# Substitutions in a minibinder against a Pontibacter lipid-binding hydrolase

The starting design is an 84-residue minibinder that lays its strands across a lipid-binding hydrolase from Pontibacter. Its first strand meets loops rich in acidic and aromatic residues, while the others rest on the target's strands. All structures and binding outcomes here are computed estimates, not measurements.

Target sequence: MKLKYTLLLTLFLSLGFLTSCDDDDEEEIAYTATYPISGDWSVTFSIETAPGQFEPLVEHTEVLIYNTAANVPTEVWIDDEGHFWDFKVRTPININNLTFGGENLENMSYNSQVTVTDGQVFLNAVEVNNIMRDSIYFRVSFSDDEEPFGTIYHVYGHRSTGFE

Starting binder sequence: RMSRKSKTFETEEEMLDFLRSEGLNIEAFLKIKSSEDSNSKIIDYGGIKYRRFIFTSEEGDRFIVFLNRDEETGKWKVILFRNR

Co-folded model of the target and the binder:
Amino acid sequence: MKLKYTLLLTLFLSLGFLTSCDDDDEEEIAYTATYPISGDWSVTFSIETAPGQFEPLVEHTEVLIYNTAANVPTEVWIDDEGHFWDFKVRTPININNLTFGGENLENMSYNSQVTVTDGQVFLNAVEVNNIMRDSIYFRVSFSDDEEPFGTIYHVYGHRSTGFE
Amino acid sequence: RMSRKSKTFETEEEMLDFLRSEGLNIEAFLKIKSSEDSNSKIIDYGGIKYRRFIFTSEEGDRFIVFLNRDEETGKWKVILFRNR
Repeated sequence: MKLKYTLLLTLFLSLGFLTSCDDDDEEEIAYTATYPISGDWSVTFSIETAPGQFEPLVEHTEVLIYNTAANVPTEVWIDDEGHFWDFKVRTPININNLTFGGENLENMSYNSQVTVTDGQVFLNAVEVNNIMRDSIYFRVSFSDDEEPFGTIYHVYGHRSTGFE
Repeated sequence: RMSRKSKTFETEEEMLDFLRSEGLNIEAFLKIKSSEDSNSKIIDYGGIKYRRFIFTSEEGDRFIVFLNRDEETGKWKVILFRNR
């Protein structure tokens, strides 16, 4: 008799949870014109020491990529938030093939120029904590670097979701 | 902010003076340099074999040092990355 009521009470609580599901208006996600290039990216800045060999310089840091005020599919802001070189640049993009880059871009953080090359987003390309994430890669160089001038730094990582 | 400096020195003392002037703890550096410490490894860069060292200062600044001594000339090559 007691076990039957315990089982019925458990079922009753289960049914209560089911009645609270799914008539939610999931809000339509409003993507910017620059998604999926835009996002918060967890990245490593590195230097290529030999072909295919990379030495990390800054790990587990963040790069922000987001639409300009115009919100057009042809450009983004890329902002390292001072975690590496302290750069923020308006960068050309191609949303159709998920590429980005530009030469001698004006740095908004201070008087310098930044070159971004071979920028690419790869959809669902890496697994992080058992979840597939978008990955990102680009190269960057700075007009105010030292000799040898034109040293290229490599940036790679994955989209941050805020649950990491 | 990351900075990078590349320098060549005639003597070890000049090289150590440079690293000291950049804020590196020389006693800690020399201890790691004289031992098989996990904070160092050999890397190839630009056709040169460097010993790579990693340090964190008391202020939290991170230093990465690539160090080579040229066998023919005895000169010291340093590449220093500092993240302030």

Substituted residues always belong to the binder.

## Trial 1: leucine in place of Lys5

Lys5 lies against target Glu146. With leucine there, the binder is predicted to underperform the starting design. Leucine only grazes the glutamate, and probably suits this acidic loop less than a long, positive side chain does.

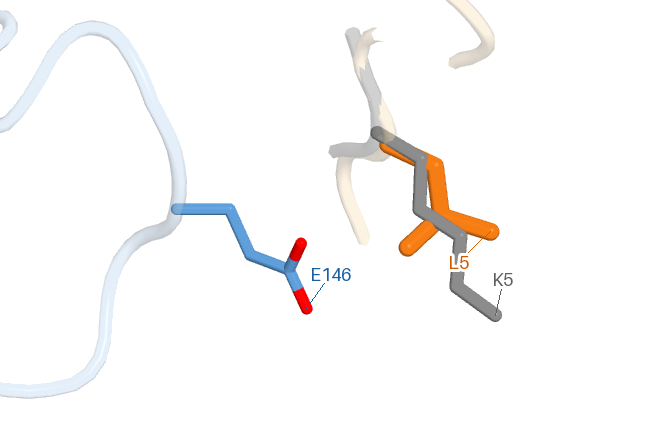
Leucine in place of Lys5 near target Glu146, with the old side chain gray, the new one orange and the target blue. Here and below, any dashes link polar atoms that lie close in one sampled model; the text counts only contacts that most of the models share.

## Trial 2: valine in place of Asn83

Asn83 brushes target Val58 and His83. With valine, the modelled association seems to hold, and the running best is unchanged. Valine rests on Val58 while binder Arg1 leaves target Tyr110, so a gain and a loss may cancel.

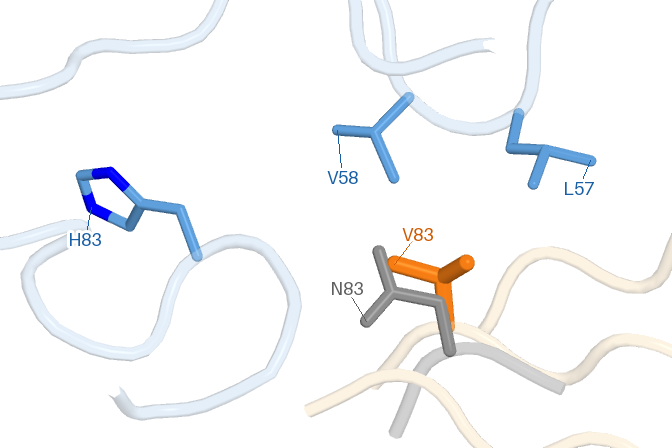
Valine in place of Asn83, with target Leu57, Val58 and His83.

## Trial 3: isoleucine in place of Phe66

Phe66 covers target Thr49 and Glu55. Isoleucine pushes predicted binding downward. It makes no lasting contact, probably because it lacks the ring's reach, and binder Arg4 and Phe81 trade some of their contacts for target Tyr153.

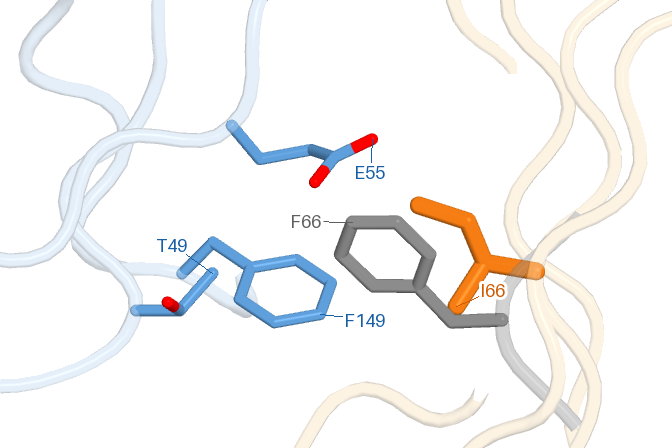
Isoleucine in place of Phe66, with target Thr49, Glu55 and Phe149.

## Trial 4: tyrosine in place of Arg52, glutamine in place of Asn83

Arg52 forms a salt bridge with target Glu55, and Asn83 skims target Val58 and His83. Following both substitutions, the binder is expected to bind far less tightly. It cannot be placed reliably on the target. Losing the charge pair is a plausible cause, though this trial does not separate the changes.

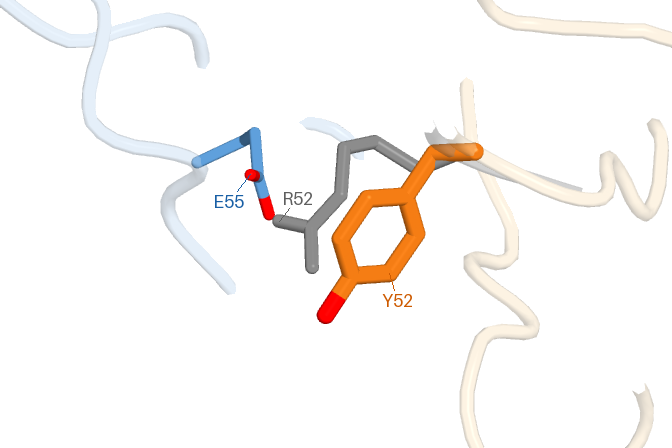
Tyrosine in place of Arg52, overlaid on the earlier design's pose, with target Glu55.

## Trial 5: arginine in place of Lys7, tyrosine in place of Phe81

Lys7 has no consistent partner, while Phe81 sits on target Ile47 and Leu57. The pair is predicted to improve binding, and both are carried forward. Arg7 forms a salt bridge with target Glu146. Tyr81 keeps Leu57 and meets target Tyr153, adding a hydrogen bond. Elsewhere, the backbone of binder Ser6 bonds to Glu146, binder Ile43 reaches target Thr49, and binder Arg4 exchanges target Pro148 and Thr151 for Trp85. Either substitution could account for the gain.

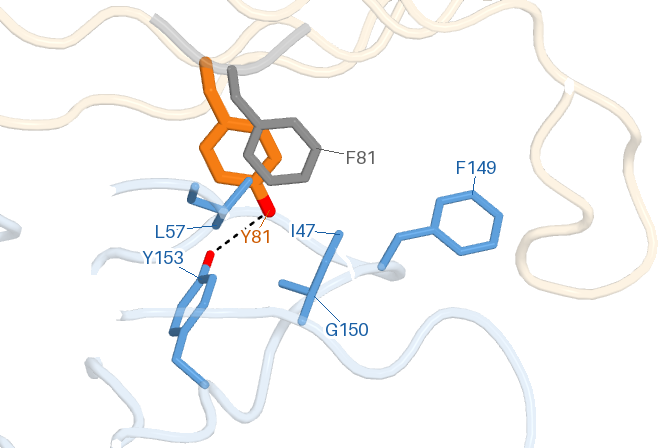
Tyrosine in place of Phe81, with target Ile47, Leu57 and Tyr153.

## Trial 6: glutamine in place of Arg4, leucine in place of Tyr45

Arg4 pairs with target Asp145, leans on target Trp85 and hydrogen-bonds to the backbone of target Glu146. Tyr45 rests on target Ile47 and Thr49. The variant is predicted to fall far short of the running best. No dependable complex emerges, which could reflect the lost charge, the lost ring or both.

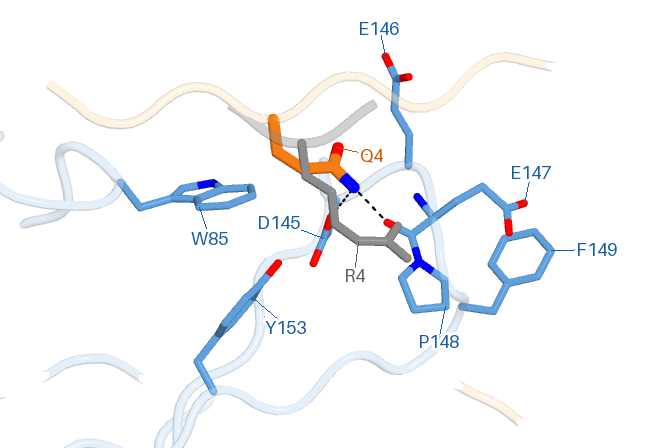
Glutamine in place of Arg4, with target Trp85, Asp145 and Glu146.

## Trial 7: glycine in place of Arg4

Here Arg4, which links target Trp85, Asp145 and Glu146, changes alone. With glycine, the modelled association seems to deteriorate sharply, leaving no clear binding position. Removing the side chain probably frees an anchor between two target loops, and glycine may also loosen the binder's first strand.

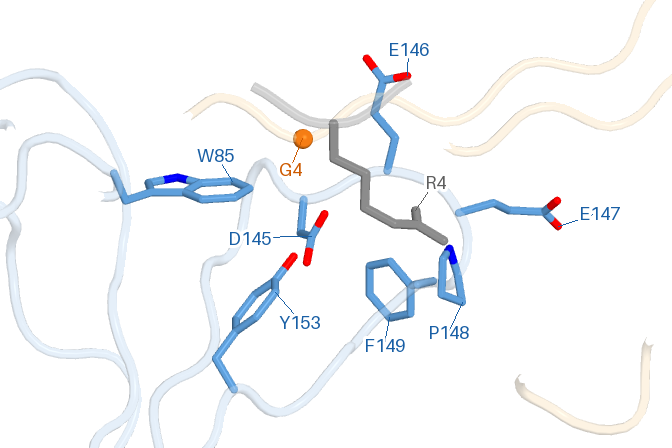
Glycine in place of Arg4, with target Trp85, Asp145 and Glu146.

## Trial 8: glutamine in place of Asn83

In the running best, Asn83 hydrogen-bonds to the backbone of target His83. Glutamine pushes predicted binding upward and is kept. The bond persists, binder Ile43 gains target Glu55 and binder Phe66 gains target Leu57, although binder Arg4 leaves target Trp85. The longer amide may let the strands settle better. This also points to the Arg52 change as the likelier problem in trial 4, though the background differs.

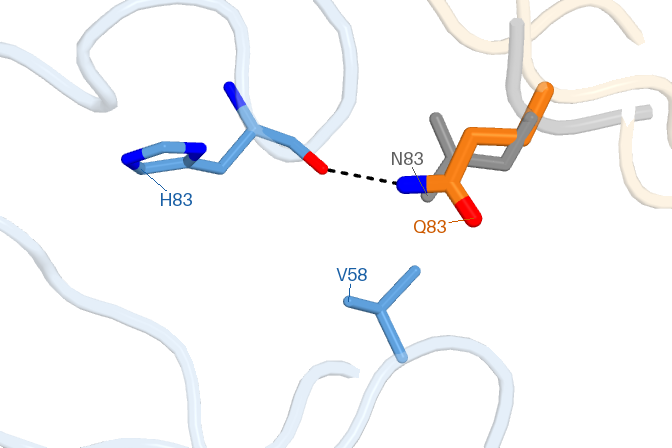
Glutamine in place of Asn83, with target Val58 and His83.

## Trial 9: asparagine in place of Tyr81

Tyr81 touches target Leu57 and Tyr153, hydrogen-bonding to the latter. Following this substitution, the binder is expected to bind much less tightly. Its placement becomes uncertain. Asparagine can form hydrogen bonds but is probably too short and polar to stand in for the ring.

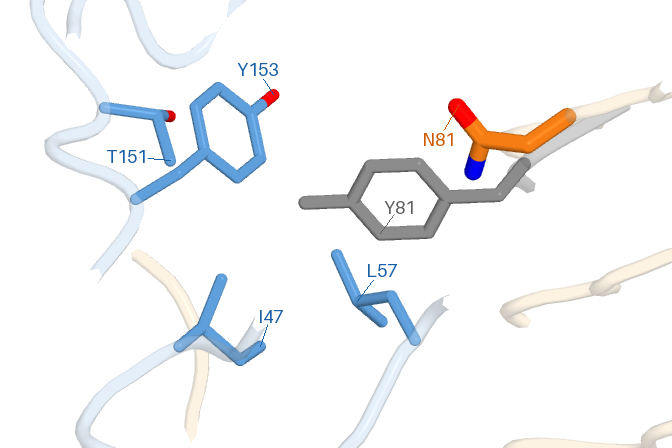
Asparagine in place of Tyr81, with target Ile47, Leu57 and Tyr153.

## Trial 10: arginine in place of Ser6

Ser6 bonds through its backbone to target Glu146. Arginine is predicted to improve binding and joins the running best. The contacts are unchanged and do not explain the gain, though extra positive charge near an acidic loop may help.

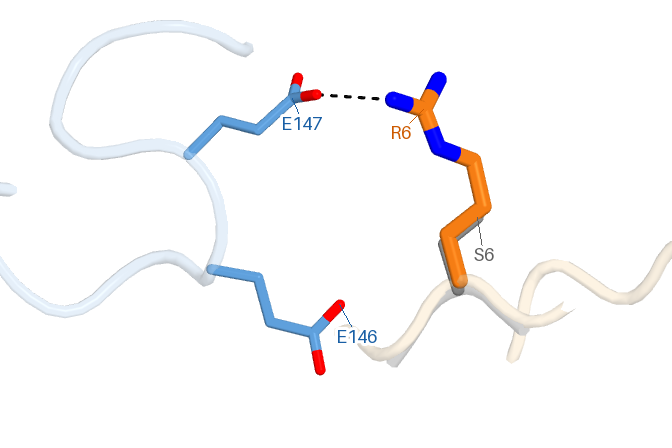
Arginine in place of Ser6, with target Glu146 and Glu147.

## Trial 11: isoleucine in place of Met2, tyrosine in place of Arg4

Met2 nestles against target Phe84 and Trp85, sharing a backbone hydrogen bond with Phe84. Arg4 pairs with target Asp145. The variant is computed to underperform the running best by a wide margin, with no trustworthy bound arrangement. A lost salt bridge would fit the other Arg4 variants, but branched isoleucine may contribute too.

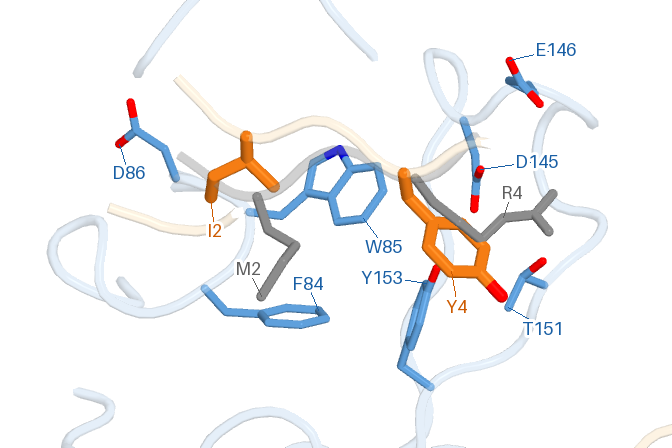
Isoleucine in place of Met2 and tyrosine in place of Arg4, overlaid on the earlier design's pose, with target Phe84, Trp85 and Asp145.

## Trial 12: serine in place of Tyr45

Tyr45 now rests on target Thr49. With serine, the modelled association seems to weaken greatly. Serine hardly reaches Thr49, and binder Gly46 loses its backbone bond to that residue. Binder Ile43 also parts from target Glu55, and binder Arg1 from target Asp86, suggesting that the ring steadies the wider interface.

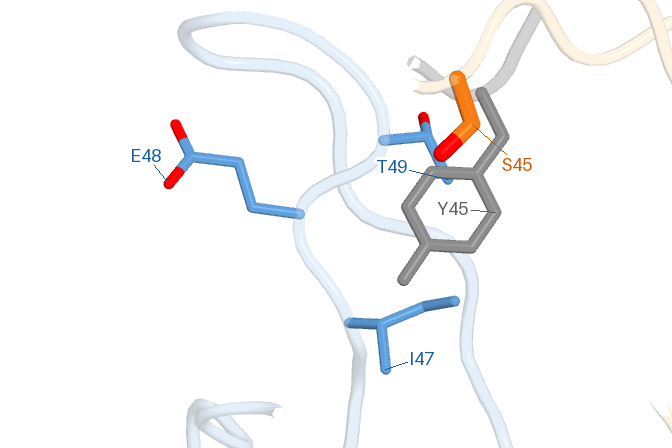
Serine in place of Tyr45, with target Ile47, Glu48 and Thr49.

## Trial 13: phenylalanine in place of Arg1, threonine in place of Gln83

Arg1 forms a salt bridge with target Asp86 and lies against target Tyr110. Gln83 bonds to the backbone of target His83. Together, the substitutions push predicted binding steeply downward. Phe1 touches Asp86 but cannot pair with its charge, Thr83 finds no stable partner, and binder Tyr81 loses its hydrogen bond to target Tyr153. These polar losses probably matter, but neither substitution is isolated.

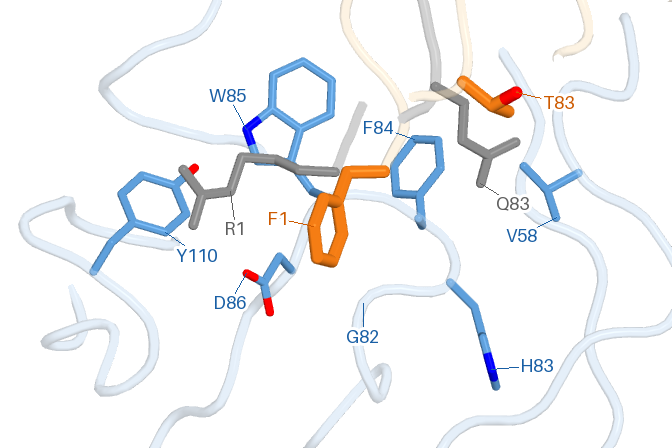
Phenylalanine in place of Arg1 and threonine in place of Gln83, with target His83, Asp86 and Tyr110.

## Trial 14: methionine in place of Ile43, valine in place of Tyr81

Ile43 contacts target Thr49 and Glu55, and Tyr81 contacts target Leu57 and Tyr153. Following both substitutions, the binder is expected to bind far less tightly. It has no convincing position on the target. Loss of the ring would agree with trial 9, although methionine may share responsibility.

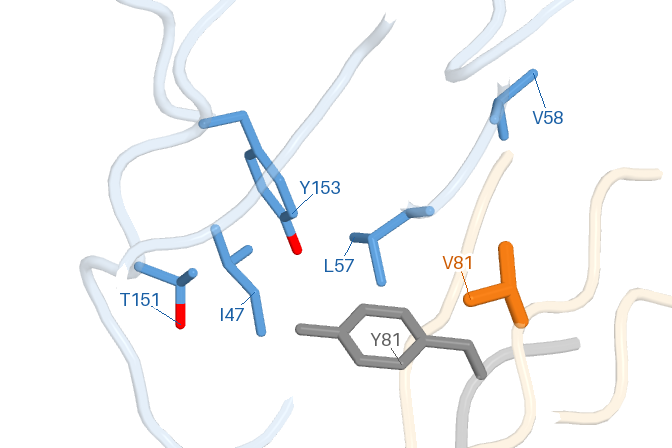
Valine in place of Tyr81, with target Ile47, Leu57 and Tyr153.

## Trial 15: asparagine in place of Arg6, histidine in place of Arg7

Both arginines hold target Glu146, Arg6 through its backbone and Arg7 through a salt bridge. The pair is predicted to impair binding severely. Asn6 lies against target Pro148 instead, and His7 makes no lasting contact. The reduced positive charge probably loosens the hold on this acidic loop.

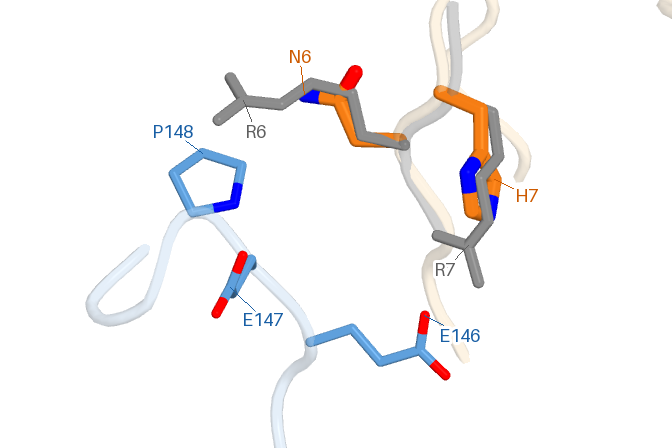
Asparagine in place of Arg6 and histidine in place of Arg7, with target Glu146, Glu147 and Pro148.

## Trial 16: methionine in place of Ile43

Ile43, seated on target Thr49 and Glu55, now changes alone. The variant is predicted to underperform the running best. Methionine keeps both contacts, but the backbone bond between binder Gly46 and Thr49 disappears, perhaps because the longer side chain alters the spacing. The drop is smaller than in trial 14, suggesting that valine adds its own penalty there.

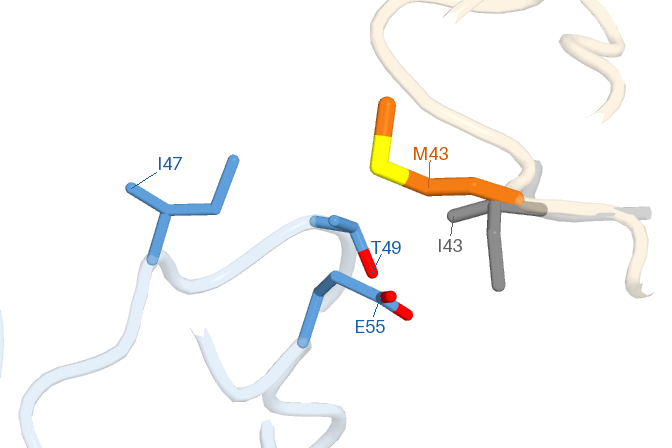
Methionine in place of Ile43, with target Ile47, Thr49 and Glu55.

## Trial 17: asparagine in place of Arg1, lysine in place of Met2

Arg1 engages target Asp86 and Tyr110, while Met2 lies on target Phe84 and Trp85. With both replaced, the modelled association seems to deteriorate markedly, and no reliable complex is found. The likely costs, not separable here, are a lost salt bridge and a charge placed at a hydrophobic contact.

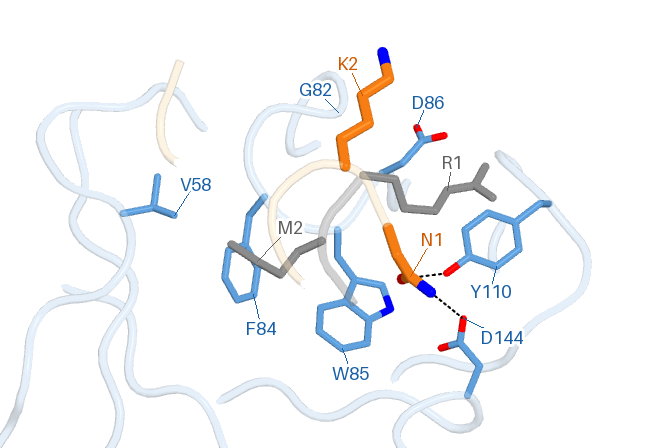
Asparagine in place of Arg1 and lysine in place of Met2, with target Phe84, Trp85, Asp86 and Tyr110.

## The resulting design and what the target favors

The overall best is the design from trial 10, predicted to bind far better than the start. It carries arginine in place of both Ser6 and Lys7, tyrosine in place of Phe81 and glutamine in place of Asn83.

Final binder sequence: RMSRKRRTFETEEEMLDFLRSEGLNIEAFLKIKSSEDSNSKIIDYGGIKYRRFIFTSEEGDRFIVFLNRDEETGKWKVILYRQR

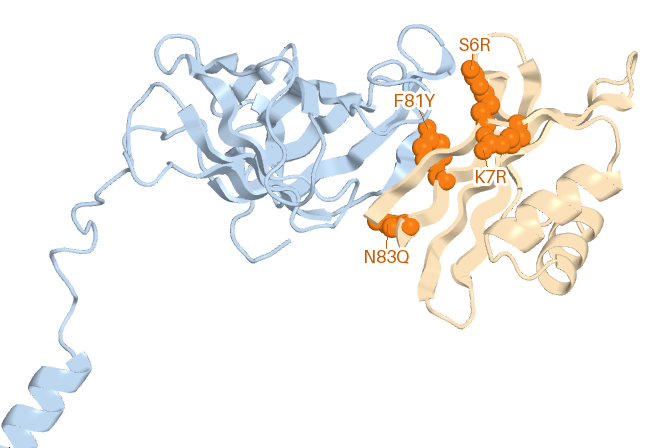
The final complex, with the target pale blue, the binder pale orange and side chains that differ from the start as orange spheres.

The predictions favor a strongly positive first strand on the binder: Arg1 for target Asp86, Arg4 for target Asp145, and Lys5, Arg6 and Arg7 around target Glu146. Among these, hydrophobic Met2 covers target Phe84 and Trp85. Single substitutions support positions 4, 5 and 6, whereas the case for 1, 2 and 7 rests on contacts and paired changes, as does that for binder Arg52 opposite target Glu55.

Against the target's strands, the predictions favor bulk and fit. Binder Ile43 and Tyr45 sit on target Thr49, binder Phe66 on target Glu55, and binder Tyr81 on target Leu57 and Tyr153. At binder position 83, glutamine is the preferred partner for the backbone of target His83. The predictions argue against removing positive charge from the first strand, lengthening the side chain at 43 to methionine, or trading the rings at 45, 66 and 81 for smaller side chains.